How does a small protein hold a surface where greasy side chains sit among charged ones? On this ferritin/DPS domain-containing protein from Clostridium, the oily patches call for apolar partners, while the surrounding lysines and acids reward only the right charge in the right place. A 64-residue minibinder has to satisfy both. Each effect described here is a score given to the interface by a structure prediction model, and like the structures themselves it is computed, with no experiment behind it.

Target sequence: MEAKHIYKSDLPYPEISCQDKNKSYANLIQVNYAGAISELTAINQYIYHSLAISEKFKDAAHYLKHIAMVEMEHLEILGKLIIALGGNPRFEINKGGRELEWSPKFIEYGSNLASMLRENIDGEKAAIRQYKSTISLIKDDKVIKVLERIIEDEEVHIETLTLLYIKFCKKK

Starting minibinder: MTEEEKFFSEFTNERLELAKIVLRFPPSPPKNPKDPEAIALAKRNKEATDEAVAVIEKIKKARQ

Backbone model:
């Protein structure tokens, strides 16, 4: 049995809702949903890394898989929020009126455990910065609370990934 | 202050206990437990764990 606090915050997710429909806000959140730095990218990157290291580092692979499962919760949360705001949670973003589809080219595959953990840590930090940027453009407090709660999980992910790096990748 | 000390200094005591759990999670057994590379890796992982736990305990003691 593992403590779930190593994968996510112990606080419950808030109600997934908004004050009013707002398609501009849906478009902003869609970047966090399926952009280059996004929940969709994180899910697929963690799954790949877990598979790639599973033979030699089954324990690290287990942690990466469970972090991916939390990112799947985030993807669903953002999808629901996009729908509530009047958007359509397709795996794409709207940039300058153009629809740009999600692509596996956004994944950082890495070559070994150390590079994969570094890419995951950097990805989580970039995701937090992007969520904070999105929050700064939104005035709907219900939406903001959802995004802030997701950030709490991303901070836990950075901690757990850094512990794995210390344990398995620190040299001397 | 080392980077590990900076990292762990941001943790609450509750989170420091969780960190010890992650650090102490037993690694997967190697395919060949007598392989010198497997033995060396296990030693390095244990040393890294022991060093990190020592930093955690130092921080907790200083907070008392």

What does the starting minibinder touch? Its first two helices lie over a target helix carrying Glu159, Thr162, Leu163, Ile166 and Lys167, with Phe168 and Lys170 near the chain's end. Binder Phe7, Phe8, Val22 and Leu23 supply much of the apolar contact, and Arg15 and Glu4 pair with Glu159 and Lys170. Other contacts reach His5 and Ile6 near the target's start, and the stretch from Glu55 to Tyr63.

### Step 1: A19V

Binder Ala19, on helix 2, rests against target Leu163. What happens when A19V makes this small side chain bulkier?

The variant ranks far lower than the incumbent, which here is the starting design, so the incumbent stays. The model no longer places the binder with confidence, so no new contacts can be read. Valine is still apolar, which makes its extra size the likelier problem.

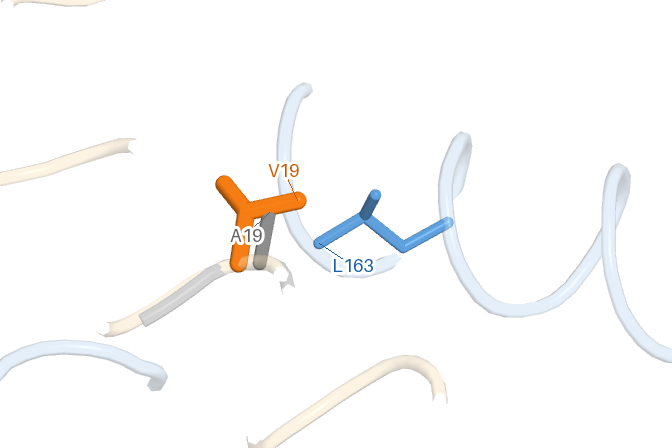
Close-up of A19V laid onto the earlier design's pose, with the old side chain in gray, the new one in orange and target Leu163 in blue. Throughout, dashed lines are the polar contacts of just the one model drawn; only those that persist from model to model count as bonds in the text.

### Step 2: F11K/A52S

Phe11, in the loop between the binder's first two helices, lies against target Glu159, while Ala52 on helix 3 makes slight contact with Ile166. Can a lysine and a serine take their places?

In silico, the pair underperforms the incumbent by a wide margin and is dropped. The binding pose becomes uncertain. Lysine could in principle attract Glu159, but it gives up the aromatic bulk of phenylalanine, which may matter more. Because the two mutations come together, neither can be blamed alone.

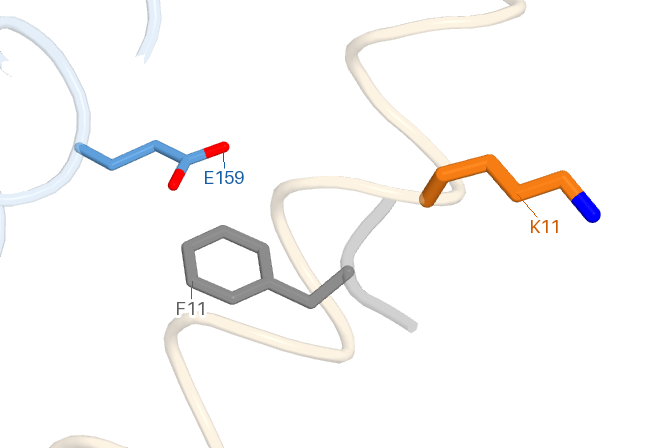
Close-up of F11K laid onto the earlier design's pose, with target Glu159.

### Step 3: R24K

Arg24, on helix 2, only grazes target Lys167. Does R24K, which swaps one positive side chain for another, change anything?

Hardly: the variant ranks level with the incumbent, which is kept. Lys24 has the same marginal contact with Lys167. The charge is unchanged, and a positive group has little to gain beside a target lysine, which probably explains the flat result.

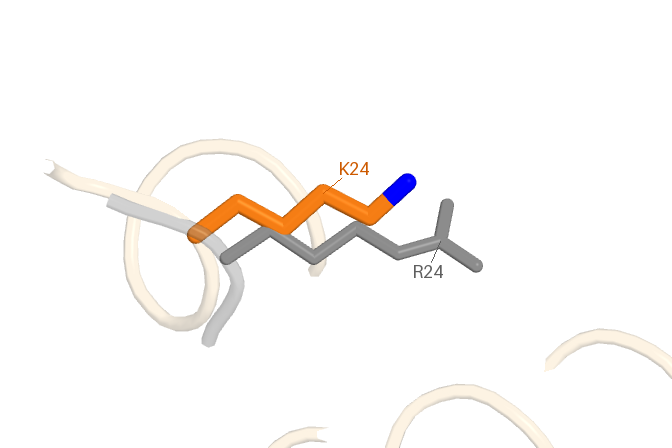
Close-up of R24K, where no target residue is close enough to be drawn.

### Step 4: F8Y

Phe8, on helix 1, presses against target Leu163 and Ile166. Would F8Y, which keeps the ring but adds a hydroxyl, serve as well?

The model predicts weaker binding, and the incumbent remains. Tyr8 keeps Leu163 but loses Ile166. Further away, binder Lys31 loses its packing against Glu55, and Asn45 its contact with Phe168. A polar hydroxyl is probably a poor fit between two apolar side chains.

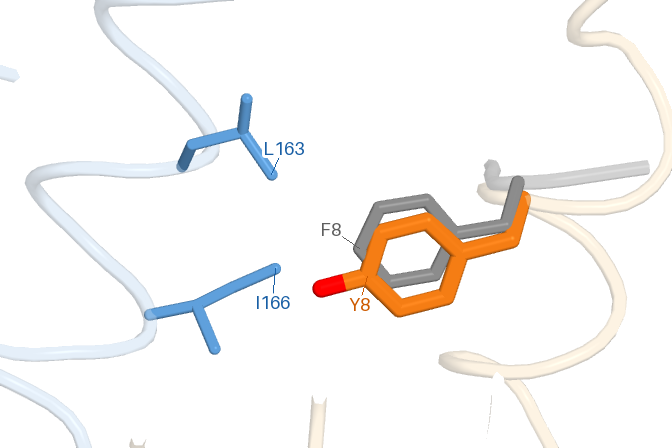
Close-up of F8Y, with target Leu163 and Ile166.

### Step 5: L18R

Leu18, on helix 2, sits against target His5. What does L18R do by putting a long, charged side chain there?

It ranks lower than the incumbent and is not carried forward. Arg18 still touches His5, but binder Phe7 loses its contact with Glu159. A likely reason is that arginine's charge and length replace a compact apolar contact poorly.

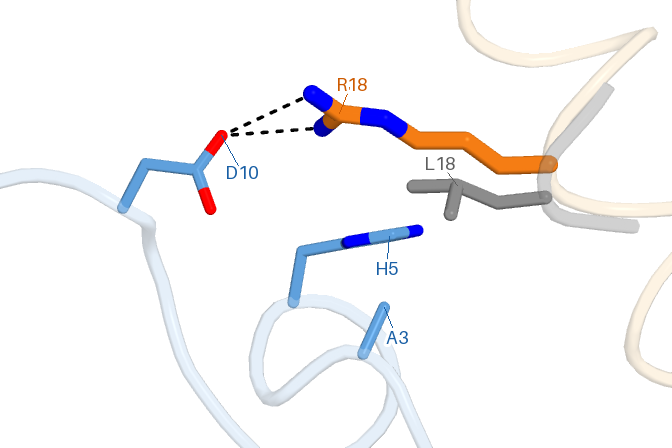
Close-up of L18R, with target Ala3, His5 and Asp10.

### Step 6: N45T

Asn45, on helix 3, lies against target Phe168. Does N45T, trading an amide for a smaller side chain with a methyl group, help or hurt?

It helps, by the model: the variant ranks higher and becomes the incumbent. Thr45 keeps the contact with Phe168 and adds one with Lys167. Threonine's methyl is less polar than asparagine's amide, so it probably suits the aromatic ring better.

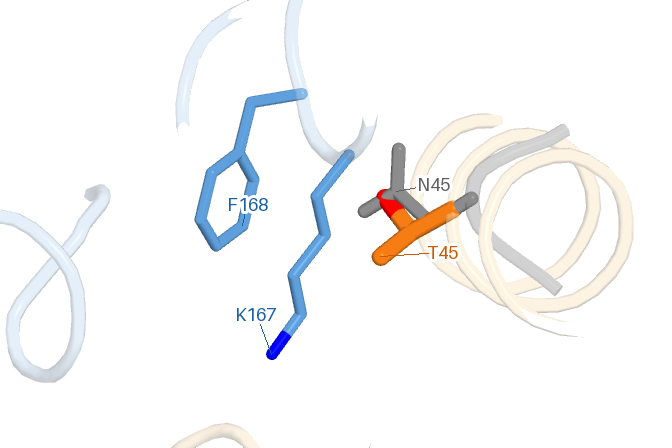
Close-up of N45T, with target Lys167 and Phe168.

### Step 7: P27K

Pro27, in the loop after helix 2, has only a light contact with target Asp59. Can P27K turn that into a useful attraction between opposite charges?

Not in the prediction, which makes this variant less likely to bind than the incumbent, so Pro27 stays. Lys27 comes no closer to Asp59 in any meaningful way. Neighboring Ser28 gains hydrogen bonds to Asp59, one of them through its backbone, so the listed contacts do not explain the drop.

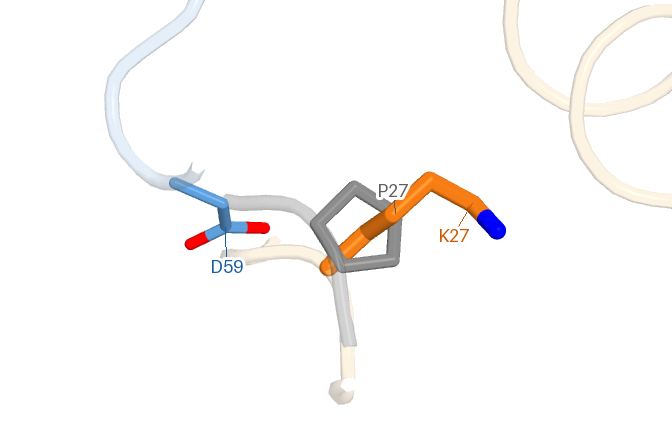
Close-up of P27K, with target Asp59.

### Step 8: R15A/L18I

Arg15, on helix 2, forms a salt bridge with target Glu159, hydrogen-bonds to the backbone of His5 and lies against Val156. Leu18, on the same helix, touches His5. What follows from cutting Arg15 back to alanine while reshaping Leu18 to isoleucine?

The double variant ranks far below the incumbent and goes no further. Ala15 has no lasting contact with the target, while Ile18 still meets His5. The lost charge pairing is a plausible cause, though the pair alone cannot rule out a cost from L18I.

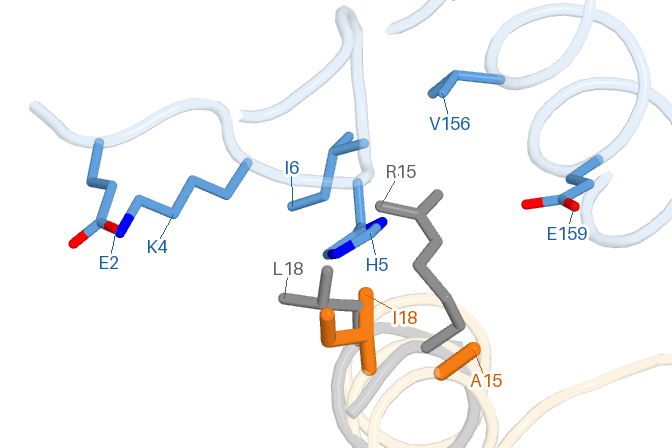
Close-up of R15A/L18I, with target Glu2, Lys4, His5, Ile6, Val156 and Glu159.

### Step 9: F25R

Phe25, in the loop after helix 2, packs against target Asp59 and Tyr63, and its backbone hydrogen-bonds to Lys167. What if F25R puts a charged side chain in place of the ring?

The variant outperforms the incumbent in silico and takes its place. Arg25 keeps Tyr63 and the backbone bond but not the packing on Asp59. Val22 gains a backbone hydrogen bond to Lys167, while Lys31 loses its salt bridge with Glu55. A polar side chain may simply suit this partly charged surface better than a large aromatic one.

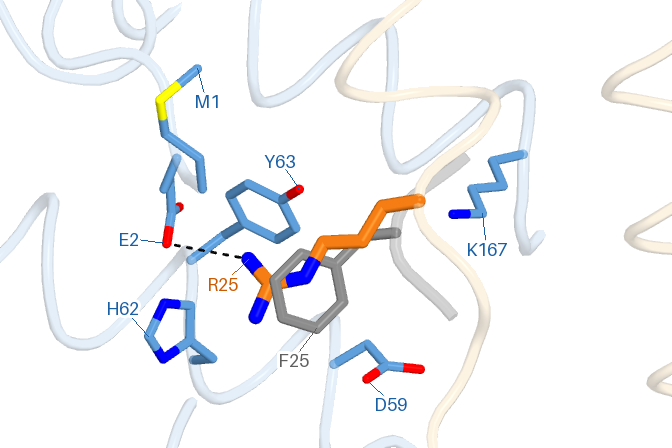
Close-up of F25R, with target Met1, Glu2, Asp59, His62, Tyr63 and Lys167.

### Step 10: E14R

Glu14, on helix 2, carries the same negative charge as nearby target Asp10. Does E14R, which reverses the binder's charge, relieve that clash?

The model says otherwise: the variant ranks far lower, and the incumbent holds. No trustworthy pose remains from which to read contacts. Simple charge pairing would have favored arginine here, so the known contacts leave this result unexplained.

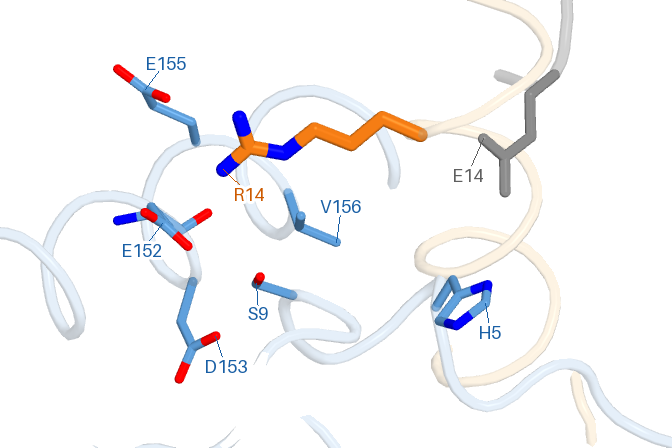
Close-up of E14R laid onto the earlier design's pose, with target His5, Ser9, Glu152, Asp153, Glu155 and Val156.

### Step 11: A19V

The incumbent now carries Thr45 and Arg25, and Ala19 still rests on target Leu163. Is A19V better tolerated in this new setting?

It is still predicted to weaken binding, though less severely than before, and Ala19 is retained. This time the pose can be read: Val19 keeps Leu163, and Arg25 trades packing on Tyr63 for a hydrogen bond to it. Glu4 loses its packing on Lys170, and Glu14 is no longer close to Asp10. Extra bulk in a snug spot remains the likely cause.

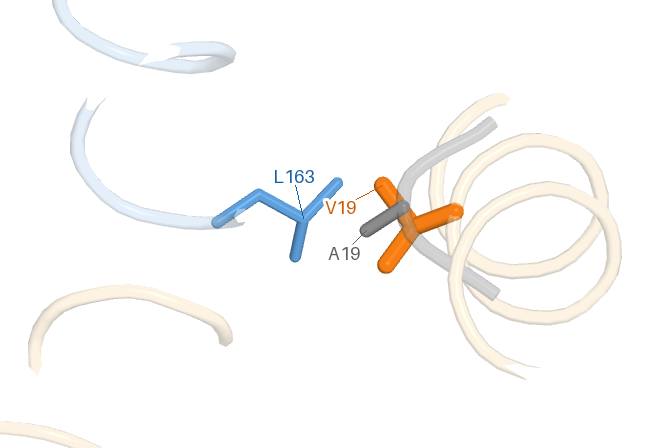
Close-up of A19V in the updated design, with target Leu163.

### Step 12: F11L/P27V

Phe11 still lies against target Glu159, and Pro27 still touches Asp59 lightly. What do a smaller apolar side chain at 11 and a valine at 27 do together?

Together they rank higher, and the double variant becomes the incumbent. Leu11 keeps Glu159, while Val27 lightly reaches Asp59, Lys167 and Phe168. Arg25 gains a hydrogen bond to Tyr63 and Ala48 packs on Lys170, against lost packing by Glu4 on Lys170 and Ser28 on Lys58. Both new side chains are apolar, which may suit their surroundings, but the gain cannot be divided between them.

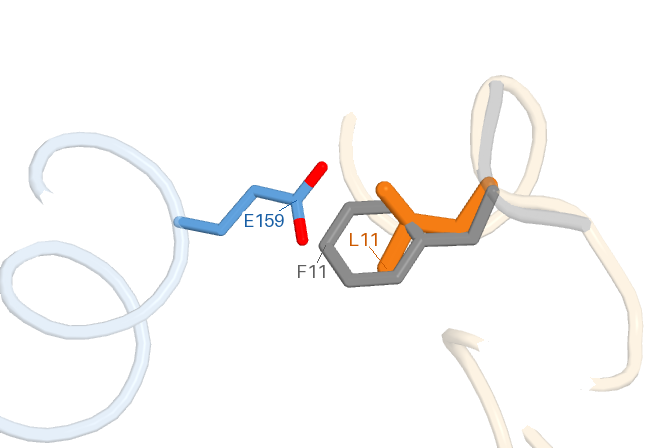
Close-up of F11L, with target Glu159.

### Step 13: E47A/E51Q

On helix 3, Glu47 has no lasting target contact, whereas Glu51 forms a salt bridge with target Lys170. How much is lost when both negative charges go?

Very little, by the model: the variant is on a par with the incumbent, which is kept. Ala47 remains without a partner, and Gln51 only brushes Lys170 and Lys172. Glu4 also pairs with Lys170, which may soften the loss.

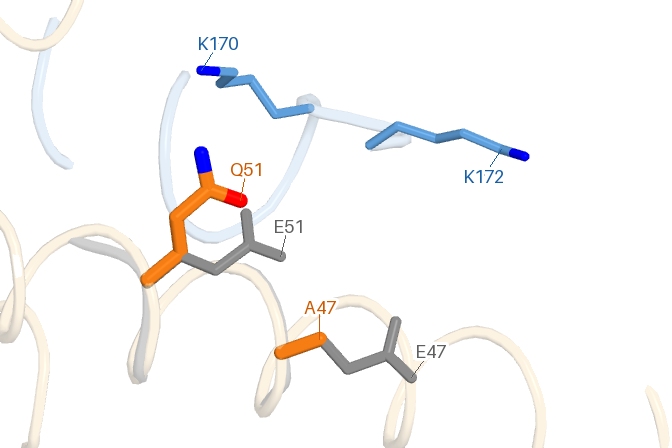
Close-up of E47A/E51Q, with target Lys170 and Lys172.

### Step 14: R25E/V27I

Arg25 packs on and hydrogen-bonds to target Tyr63, with a backbone bond to Lys167, and Val27 lightly touches Asp59, Lys167 and Phe168. Can the loop accept a reversed charge at 25 and a larger apolar group at 27?

It can, with no real change in rank, so the incumbent stays. Glu25 keeps both hydrogen bonds but not the packing on Tyr63. Ile27 settles against Phe168, while Ala48 loses Lys170. Either charge can apparently serve at 25, although an effect of one mutation could be masking the other's.

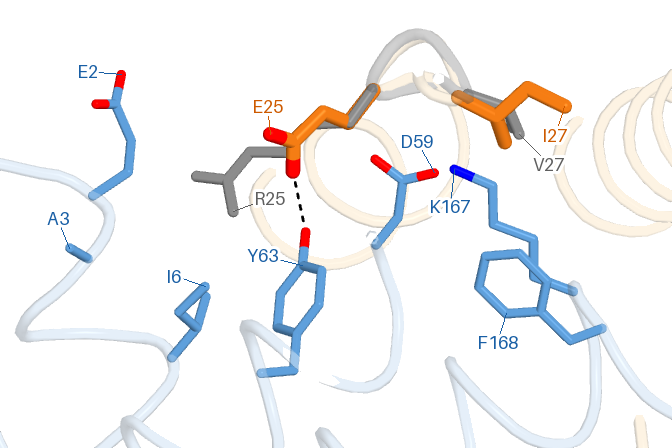
Close-up of R25E/V27I, with target Glu2, Ala3, Ile6, Asp59, Tyr63, Lys167 and Phe168.

### Step 15: A52V

Ala52, on helix 3, makes only slight contact with target Ile166. Does A52V, with more apolar surface, improve the grip?

The variant ranks lower, and Ala52 is kept. Val52 does pack against Ile166, but Phe7 loses both Leu163 and Ile166, and Arg25 its packing on Tyr63. The added bulk probably gains one contact at the expense of better ones.

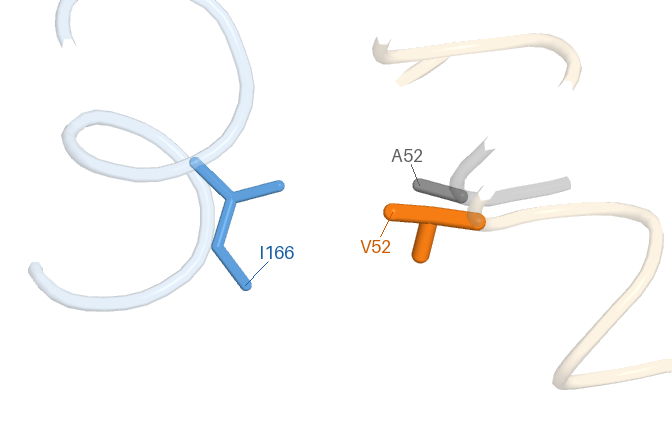
Close-up of A52V, with target Ile166.

### Step 16: F7Q

Phe7, on helix 1, spans target Glu159, Thr162, Leu163 and Ile166. Could F7Q, a polar side chain, cover the same ground?

The model finds binding much less likely, and the incumbent is unchanged. The predicted pose loses its certainty, so the new contacts are unknown. Glutamine's polar amide is probably a weak substitute for an aromatic ring beside Leu163 and Ile166.

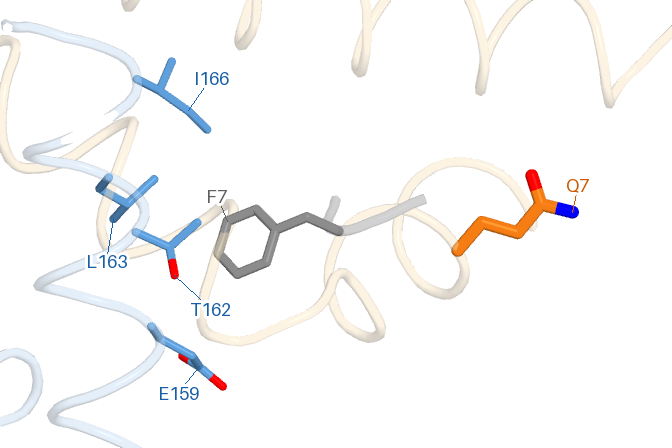
Close-up of F7Q laid onto the earlier design's pose, with target Glu159, Thr162, Leu163 and Ile166.

### Step 17: R15A

Arg15 bridges to target Glu159 and hydrogen-bonds to the backbone of His5. What does R15A cost when Leu18 is left alone?

It is predicted to weaken binding, so Arg15 stays. Ala15 has no steady partner on the target. Losing the charge pairing and the hydrogen bond is a sufficient likely reason, and it suggests that R15A contributed to the earlier double variant's fall.

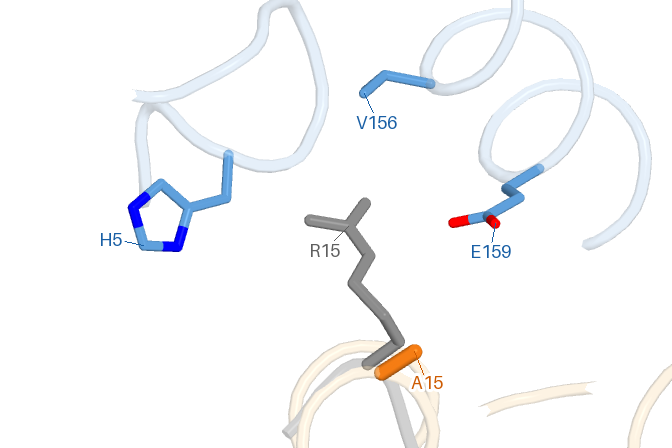
Close-up of R15A, with target His5, Val156 and Glu159.

### The design that stands

Which design ranks highest overall? It is the one from step 12, carrying N45T, F25R and F11L/P27V, and it ranks far above the starting design in silico.

Final minibinder: MTEEEKFFSELTNERLELAKIVLRRPVSPPKNPKDPEAIALAKRTKEATDEAVAVIEKIKKARQ

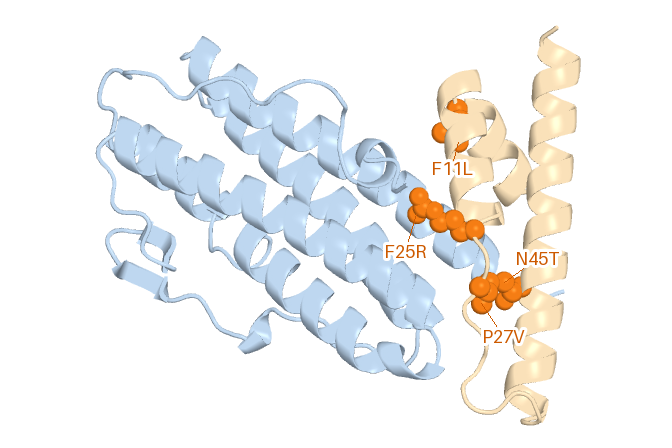
The whole final complex, with the target in pale blue, the binder in pale orange and the side chains that differ from the start as orange spheres.

### What this target wants

Which positions carry the interface, and what does each need? The predictions favor aromatic rings without added polarity at 7 and 8, over Leu163 and Ile166. They favor small alanines at 19 and 52, where valine ranks lower even when it keeps or gains a contact. Arginine belongs at 15, facing Glu159 and His5, and leucine outranks arginine at 18.

Where is there more freedom? Threonine is preferred to asparagine at 45, beside Phe168. At 25, arginine outranks phenylalanine, and glutamate appears workable, though it was seen only alongside V27I. Leucine at 11 and valine at 27 do well as a pair, while lysine does poorly at 27 and, together with A52S, at 11. Position 24 takes either arginine or lysine, and the Glu51 salt bridge seems dispensable.

What is best avoided? The predictions speak against polar replacements in the Leu163 and Ile166 patch, extra bulk where the helices sit close, and trust in charge alone: P27K and E14R both put a positive group near a target acid, and both rank lower.